# Shaping a nanobody against heat shock protein 15

The target is heat shock protein 15 from Gammaproteobacteria, a small RNA-binding protein associated with the ribosome. The site is a largely polar patch of strands and loops, bordered by a helix. All structures and outcomes here are computed rather than measured, so every statement about binding is a prediction drawn from a modelled interface.

Target sequence: MSNDQGVRLDRWLFAARFFKTRHLASEAAHRNHVVVNQQRAKPGKRVFTGDRVSLRKGPLTYDIEIIDLAEKRLAPARAAALYQEDDDSCERRRLRQAELQQQRNVGVAHGRPDKRQRRQLTKFRNL

Starting nanobody: QVQLVESGGGLVQAGGSLRLSCAASGFAFIFIYARWYRQAPGKEREWVAAINLEKGRTYYADSVKGRFTISRDNAKNTVYLQMNSLKPEDTAVYYCNVEEKVPGGQYLAYWGQGTQVTVSA

This is the structural model for those sequences.
């Protein structure tokens, strides 16, 4: 694909399967959840190979480099080939997911915990 | 805290070559990405080339492919743009942009003040 004209940010995010619909991708950009080359980006901003994208999706952040362009939604394996995530980004997401799961485990133990559950709750709080 | 200084611009005849440098100074943690942009009078700034400073992957605008080469010297915190087969339409102020990774998982971007490239017919 020629890099001359780029691809709309919302279409690229949809093609790369970061969002299930182009509308959701457009909304994420409107809500300033997507930054391109360290600047806020509107859904219609054209992106190119070599652009850096920081994307917030719920509590998780992805820092990626655009490797290739596409306008139409691709199958998962091909969509993953459109970008390269920073190694640090992957690790930060993994740690954040573990932290959130730990918080949910404390909430799931809601109610009158027995002695064993109280020790587990205390252990999670001390982490 | 980081300052970028572009150099190597000047006047050159069409078909000639220039090598631009972008040297980073000041305190920095890790530079991870660099780009060259250019802006001609009365026109919007346009992207020219980019390099992933950690992995070496390079990218070029279609208008410069095959003529320009971006490269790096990480030991000197310097990024280069080798410009060959220059054309009058390459006339512009050239700016470098560098991305630094700082502790805490954040990224900062820095801009140089620019260096003029003028290509005469």
């Amino acid at each position: 694909m020629s890099n001359d004209q780029g691809v709309r940010l919302d279409r690229w995010l949809f093609a790369a399967r970061f969002f299930k619909t182009r509308h959701l991708a457009s909304e994420a950009a409107h809500r300033n959840h997507v930054v391109v080359n360290q600047q806020r980006a509107k859904p219609g901003k054209r992106v190119f190979t070599g652009d850096r994208v920081s994307l917030r999706k719920g509590p998780l952040t992805y820092d990626i480099e655009i490797i290739d362009l596409a306008e139409k939604r691709l199958a998962p394996a091909r969509a993953a080939a459109l970008y390269q995530e920073d190694d640090d980004s992957c690790e930060r997401r993994r740690l954040r997911q573990a932290e959130l799961q730990q918080q949910r485990n404390v909430g799931v133990a809601h109610g009158r915990p027995d002695k064993r559950q109280r020790r587990q709750l205390t252990k999670f709080r001390n982490l | 805290q980081v300052q970028l200084v572009e150099s190597g611009g000047g006047l050159v005849q069409a078909g000639g070559s220039l090598r631009l440098s972008c040297a980073a100074s000041g305190f920095a943690f890790i530079f991870i990405y660099a780009r060259w942009y250019r802006q001609a009078p009365g026109k919007e700034r346009e992207w020219v080339a980019a390099i992933n400073l950690e992995k070496g992957r390079t990218y070029y605008a279609d208008s410069v492919k095959g003529r320009f080469t971006i490269s790096r010297d990480n030991a000197k915190n310097t990024v280069y743009l080798q410009m060959n087969s220059l054309k009058p339409e390459d006339t512009a102020v050239y700016y470098c942009n560098v991305e630094e990774k700082v502790p805490g998982g954040q990224y900062l971007a820095y801009w140089g003040q620019g260096t003029q490239v003028t290509v005469s017919a």

Numbering runs sequentially along each chain, without an antibody numbering scheme. Each variant is built on the best design so far, the current lead, and compared with it.

## CDR1 and the strands around target R52

The first variant swaps Y to M at position 33 and P to A at position 103, and the modelled interface improves. In CDR1, M33 lies against target G50, R52 and E65 as the tyrosine did, but cannot keep its hydrogen bond to the G50 backbone. Binder R35 now bonds to that backbone and moves away from the like charge of target R52, while binder I32 settles against R52. A slimmer side chain may allow this rearrangement, although the swap in CDR3, where position 103 makes no lasting contact, could contribute. Both swaps are carried forward.

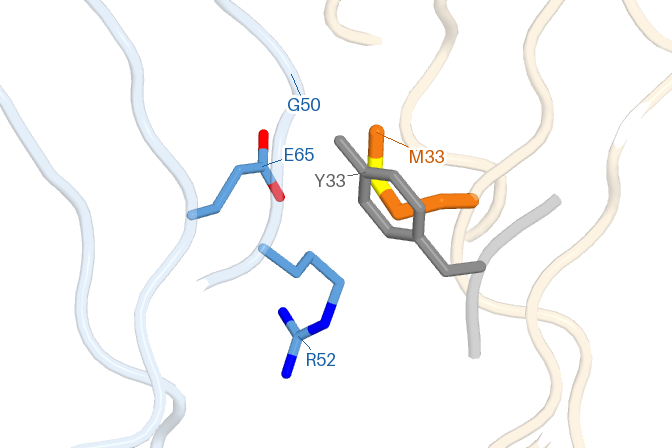
Y to M at position 33 beside target G50, R52 and E65, with the old side chain gray, the new one orange and target residues blue. The close-ups each come from a single predicted structure, whose polar contacts are dashed; some don't hold up in repeat predictions, and the text doesn't count them.

Swapping F to G at position 29 and E to G at position 99 is predicted to be strongly deleterious. The model no longer places the nanobody reliably. Binder F29 has no stable contact to lose, but E99 in CDR3 forms a salt bridge with target R52 and a hydrogen bond with Q38. Glycine can supply neither, and two new glycines may also loosen the loops.

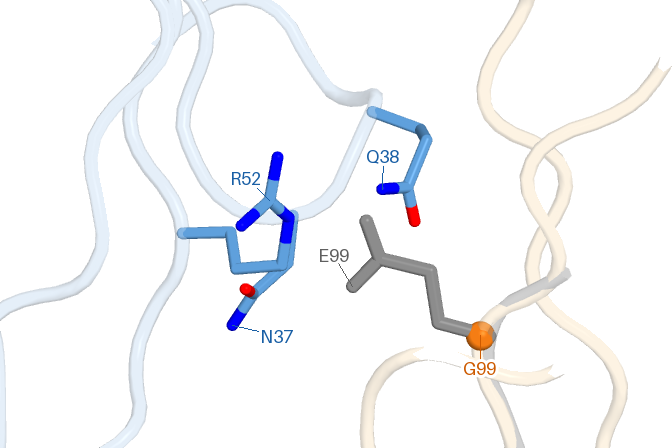
E to G at position 99, overlaid on the earlier pose near target N37, Q38 and R52.

With I to E at position 30, the modelled interface improves. Neither side chain at this CDR1 position touches the target consistently, so the effect appears indirect. Elsewhere, binder R35 gains packing against target N37, binder Y37 hydrogen-bonds to the same asparagine, and binder A109 rests on Q38. This variant becomes the current lead.

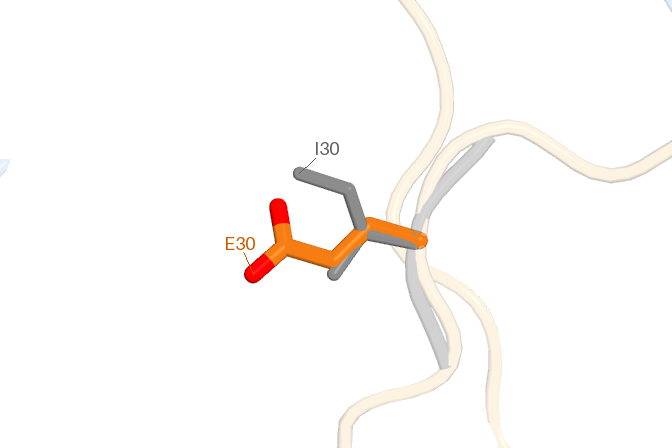
I to E at position 30, with the old binder overlaid on the new pose and no target residue close enough to draw.

## CDR2 and the tip of CDR3

A variant with A to Y at position 50 and G to E at position 105 makes the modelled interface deteriorate sharply. No convincing pose remains. In the lead, binder A50 grazes target T49 and G50, and binder G105 grazes R92. A tyrosine may not fit that gap, and glutamate, despite the nearby positive charge, may disturb a turn that suits glycine.

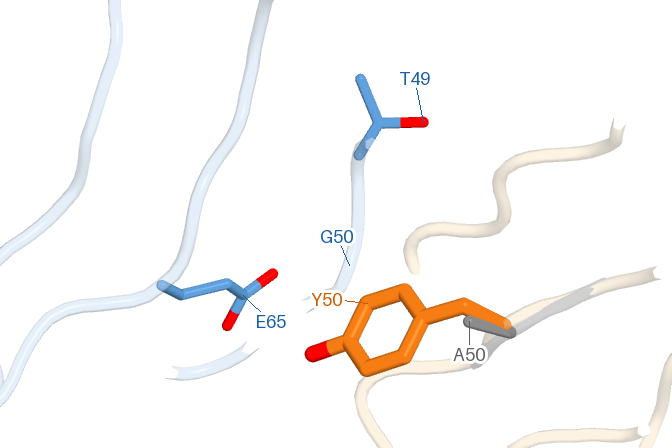
A to Y at position 50, overlaid on the earlier pose near target T49, G50 and E65.

G to S at position 104 is predicted to be highly deleterious. The binding mode becomes uncertain, although this CDR3 glycine has no persistent target contact. The contacts do not explain the result.

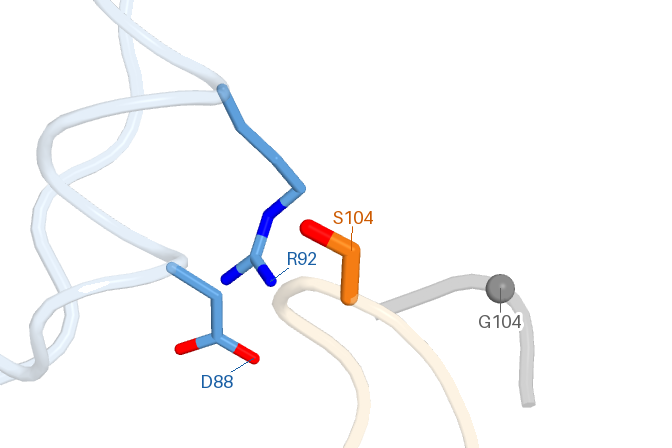
G to S at position 104, overlaid on the earlier pose near target D88 and R92.

After Y to F at position 59, the modelled interface deteriorates greatly. Binder F59 still covers target T49, G50, E65 and I67, but the hydrogen bond to E65 disappears and the pose shifts. Only a hydroxyl has been removed, which suggests that this bond helps fix the nanobody's orientation.

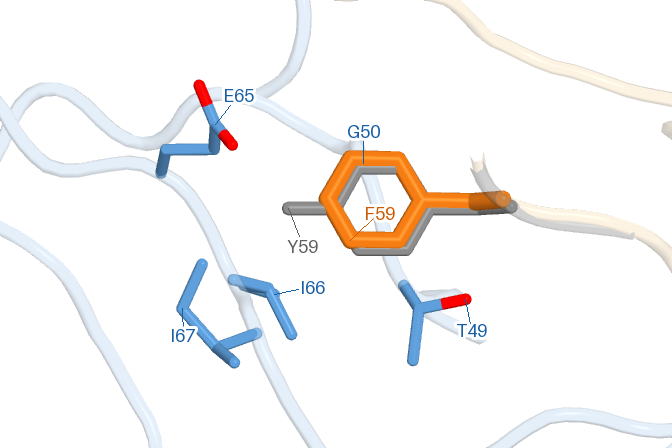
Y to F at position 59 among target T49, G50, E65, I66 and I67.

## Side chains around target Q38 and E65

Swapping I to V at position 32 and L to A at position 108 is predicted to be deleterious. The shorter V32 only brushes target R52, where isoleucine packed against it, and binder position 108 stays marginal to Q38. Binder Y107 picks up contact with R52, but binder R35 loses its packing on target N37 and binder Y37 its hydrogen bond there. The trimmed side chains may support the interface less well, and the lead is kept.

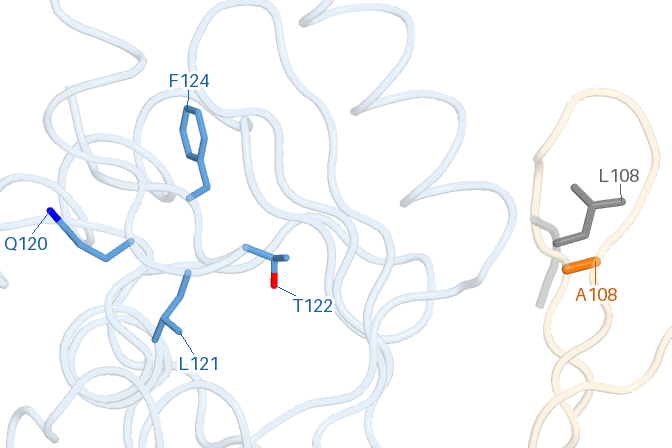
L to A at position 108, with target Q120, L121, T122 and F124.

The modelled interface deteriorates severely with A to L at position 109. Binder A109, near the end of CDR3, sits against target Q38, and the leucine variant finds no dependable pose. There is probably too little room for a branched side chain.

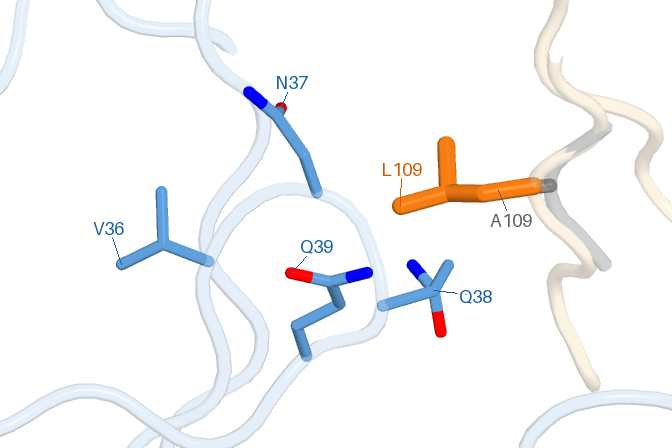
A to L at position 109, overlaid on the earlier pose near target V36, N37, Q38 and Q39.

Y to L at position 59 is also predicted to be strongly deleterious. Leucine lacks both the hydroxyl that reaches target E65 and the flat ring that spans T49, G50 and I67. The pose becomes unreliable, suggesting that hydrophobicity alone is not enough here.

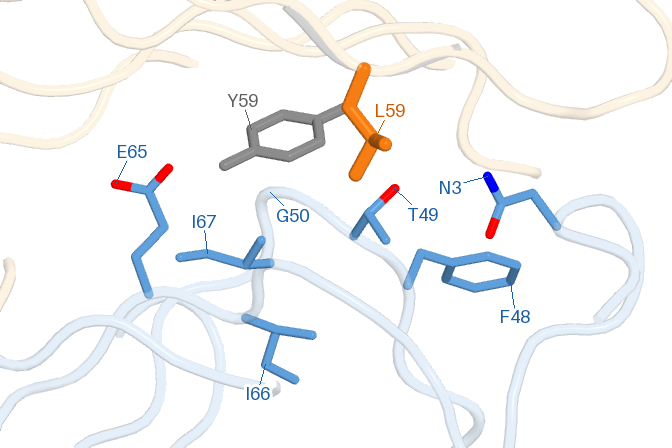
Y to L at position 59, overlaid on the earlier pose near target T49, G50, E65 and I67.

Pairing N to S at position 52 with L to F at position 108 brings a large deterioration in the modelled interface. Binder N52 in CDR2 hydrogen-bonds to target E65, which serine may be too short to reach. Phenylalanine adds bulk where leucine only skims target Q38. With no trustworthy pose, the two effects cannot be separated.

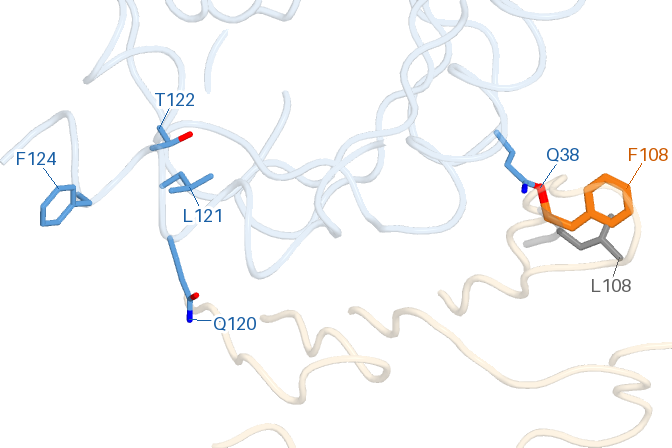
L to F at position 108, with target Q38, Q120, L121, T122 and F124.

## The edge of CDR1 and the polar core

F to Y at position 29 is predicted to be markedly deleterious. Binder F29 has no regular partner, whereas Y29 lies against R118 near the target's C terminus and the pose moves. The new contact may belong to a less favorable docking arrangement.

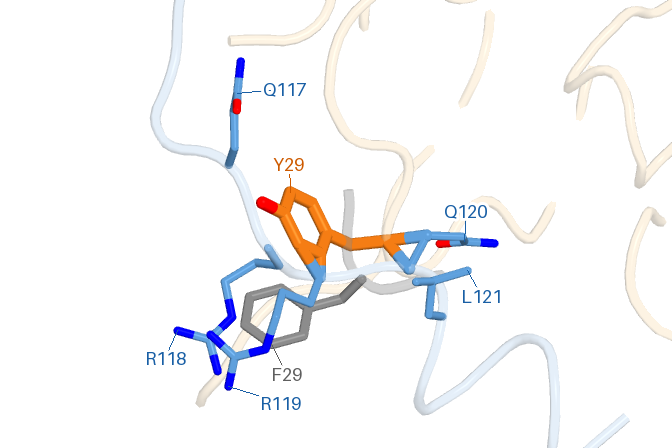
F to Y at position 29, with the old binder overlaid on the new pose near target Q117, R118 and R119.

When Y to F at position 107 accompanies A to K at position 109, the modelled interface deteriorates steeply. Binder Y107 packs against target Q38 and D63 and hydrogen-bonds to D86, a bond phenylalanine cannot make. Lysine, like leucine before it, may crowd target Q38. Either could explain why the pose is no longer well defined.

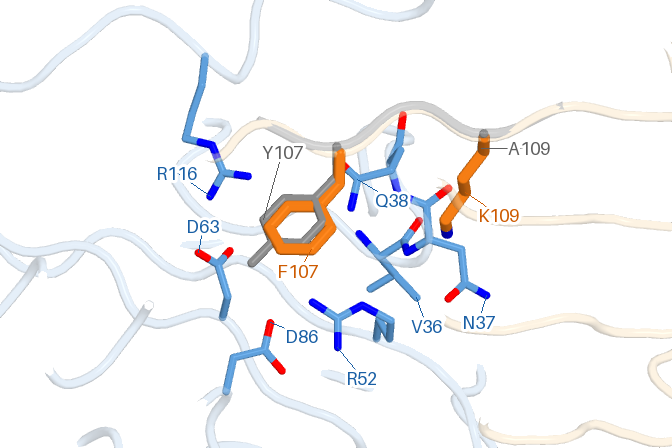
Y to F at position 107 and A to K at position 109, overlaid on the earlier pose near target Q38, D63 and D86.

The combination of I to E at position 32 and E to L at position 99 is predicted to be very deleterious. Both binder positions touch target R52, so the pair effectively exchanges the acidic and hydrophobic groups around it. No credible pose results, suggesting that an acid at 32 cannot stand in for the bonds of E99 to R52 and Q38.

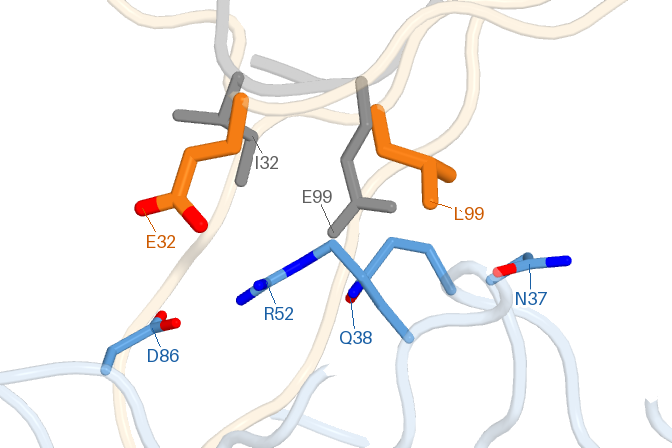
I to E at position 32 and E to L at position 99, overlaid on the earlier pose near target Q38, R52 and D86.

With R to K at position 35 and Y to K at position 59, the modelled interface deteriorates heavily. The model cannot settle on a placement. Binder R35 bonds to both target N37 and the G50 backbone, a span lysine's single amine may not cover. K59 could in principle pair with target E65, but it gives up the ring's packing.

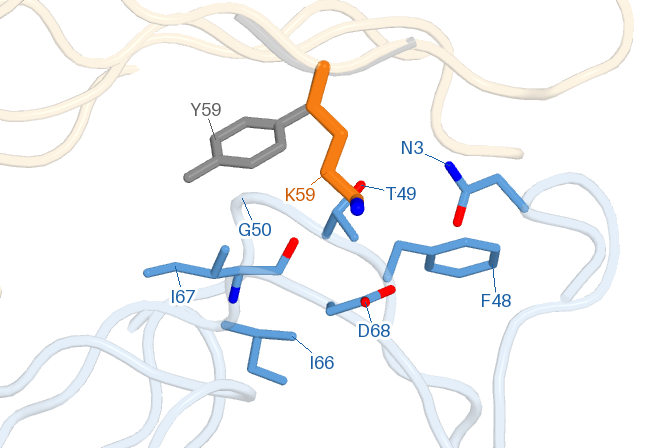
Y to K at position 59, overlaid on the earlier pose near target T49, G50 and I67.

Swapping G to D at position 56 and E to I at position 99 is predicted to be strongly deleterious. Binder G56 makes no sustained contact, though it may shape the CDR2 turn. Isoleucine cannot form the salt bridge to target R52, and the pose is again uncertain, as with the other replacements of E99.

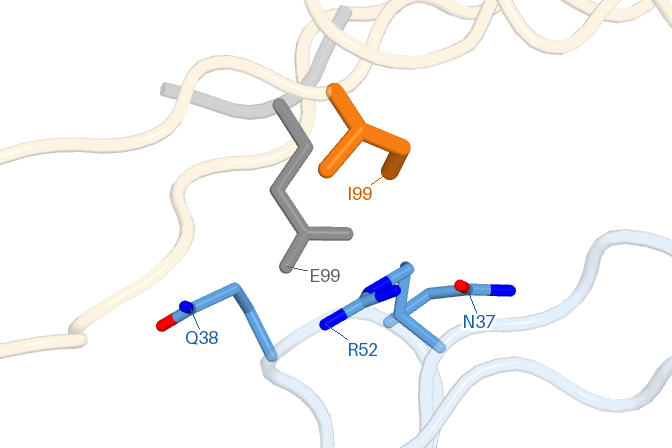
E to I at position 99 beside target N37, Q38 and R52.

## Loop bases and the helix at target D88

The modelled interface deteriorates substantially with F to P at position 27 and A to Q at position 50. Binder F27 has no steady partner on the target, but proline could distort the start of CDR1. Glutamine, like tyrosine earlier, may overfill the space by target T49 and G50. There is no reliable pose to distinguish these explanations.

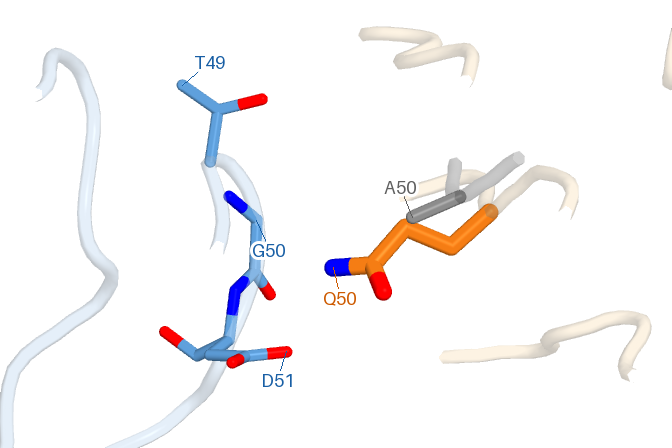
A to Q at position 50 beside target T49, G50 and D51.

R to L at position 35 together with Y to F at position 110 is predicted to be severely deleterious. The nanobody's placement becomes unclear. Binder Y110 has no consistent target contact, so the likelier cause is that leucine cannot reproduce the hydrogen bonds of R35 to target N37 and G50.

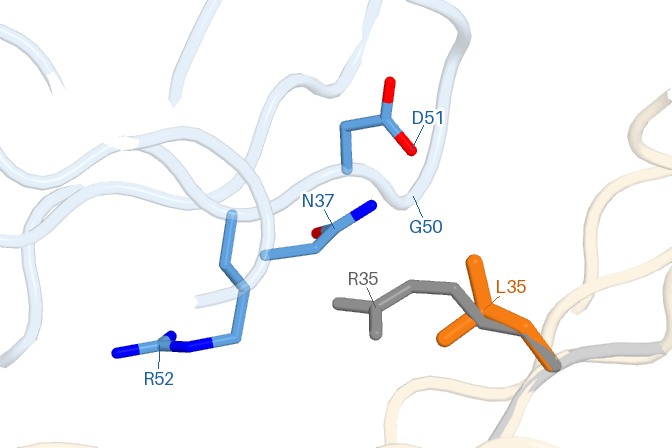
R to L at position 35, overlaid on the earlier pose near target N37, G50, D51 and R52.

Combining G to S at position 104 with A to G at position 109 improves the modelled interface. Binder S104 hydrogen-bonds to target D88 and R92, while G109 largely withdraws from Q38. Binder Y107 adds hydrogen bonds to target R52 and D63, although the packing of binder R35 and the bond of binder Y37 to target N37 are lost. Since S104 alone fares so poorly, G109 may give CDR3 the room or flexibility to position the serine. G109 is not tested alone, and both swaps are kept.

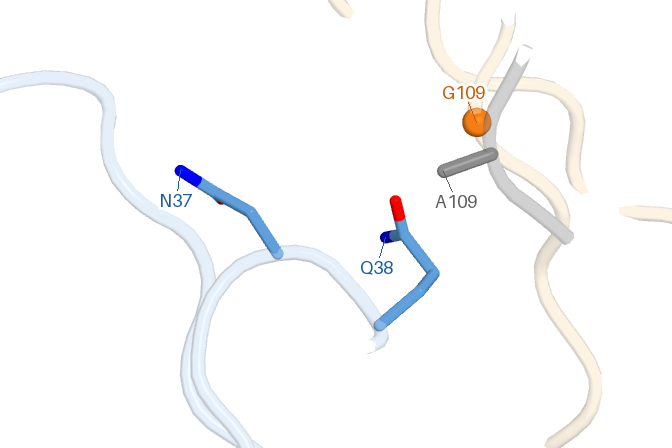
A to G at position 109 beside target N37 and Q38.

## What the target asks of a binder

This last variant is the best overall, with a modelled interface greatly improved over the start. It carries the new residues E30, M33, A103, S104 and G109.

Final nanobody: QVQLVESGGGLVQAGGSLRLSCAASGFAFEFIMARWYRQAPGKEREWVAAINLEKGRTYYADSVKGRFTISRDNAKNTVYLQMNSLKPEDTAVYYCNVEEKVASGQYLGYWGQGTQVTVSA

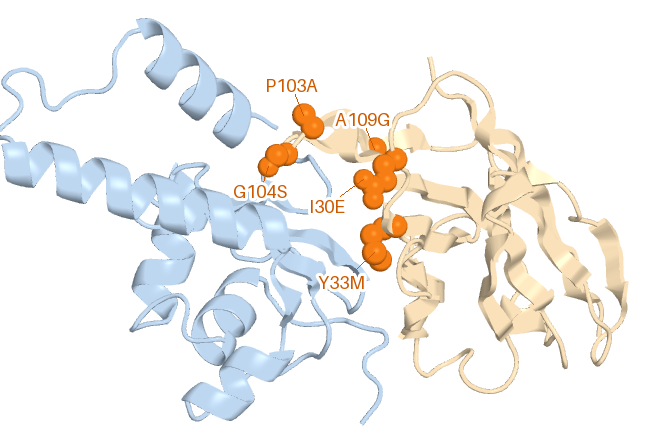
The final complex, with the target pale blue, the binder pale orange and side chains that differ from the start as orange spheres.

The predictions favor polar partners for the target's charges, supported by close packing. Target E65 is met by binder N52, R57 and Y59, and position 59 appears to need both ring and hydroxyl. Target R52 takes an acid at binder position 99, with I32 and M33 packed alongside, while binder R35 links target N37 to the G50 backbone. Support for E99 and R35 comes from their contacts and from paired swaps, so it is less direct than for Y59.

In CDR3, the favored arrangement has Y107 bonding to target R52, D63 and D86, K101 pairing with D88, and S104 reaching D88 and R92 when G109 accompanies it. Framework residues D62 and S63 add hydrogen bonds near the target's N terminus.

The models argue against bulk at binder position 109, and probably at 50, and against removing the polar groups at 35, 59, 99 or 107. Positions with no direct contact also call for care: at binder position 30 the predictions favor glutamate over isoleucine, while at 29 they disfavor even an added hydroxyl.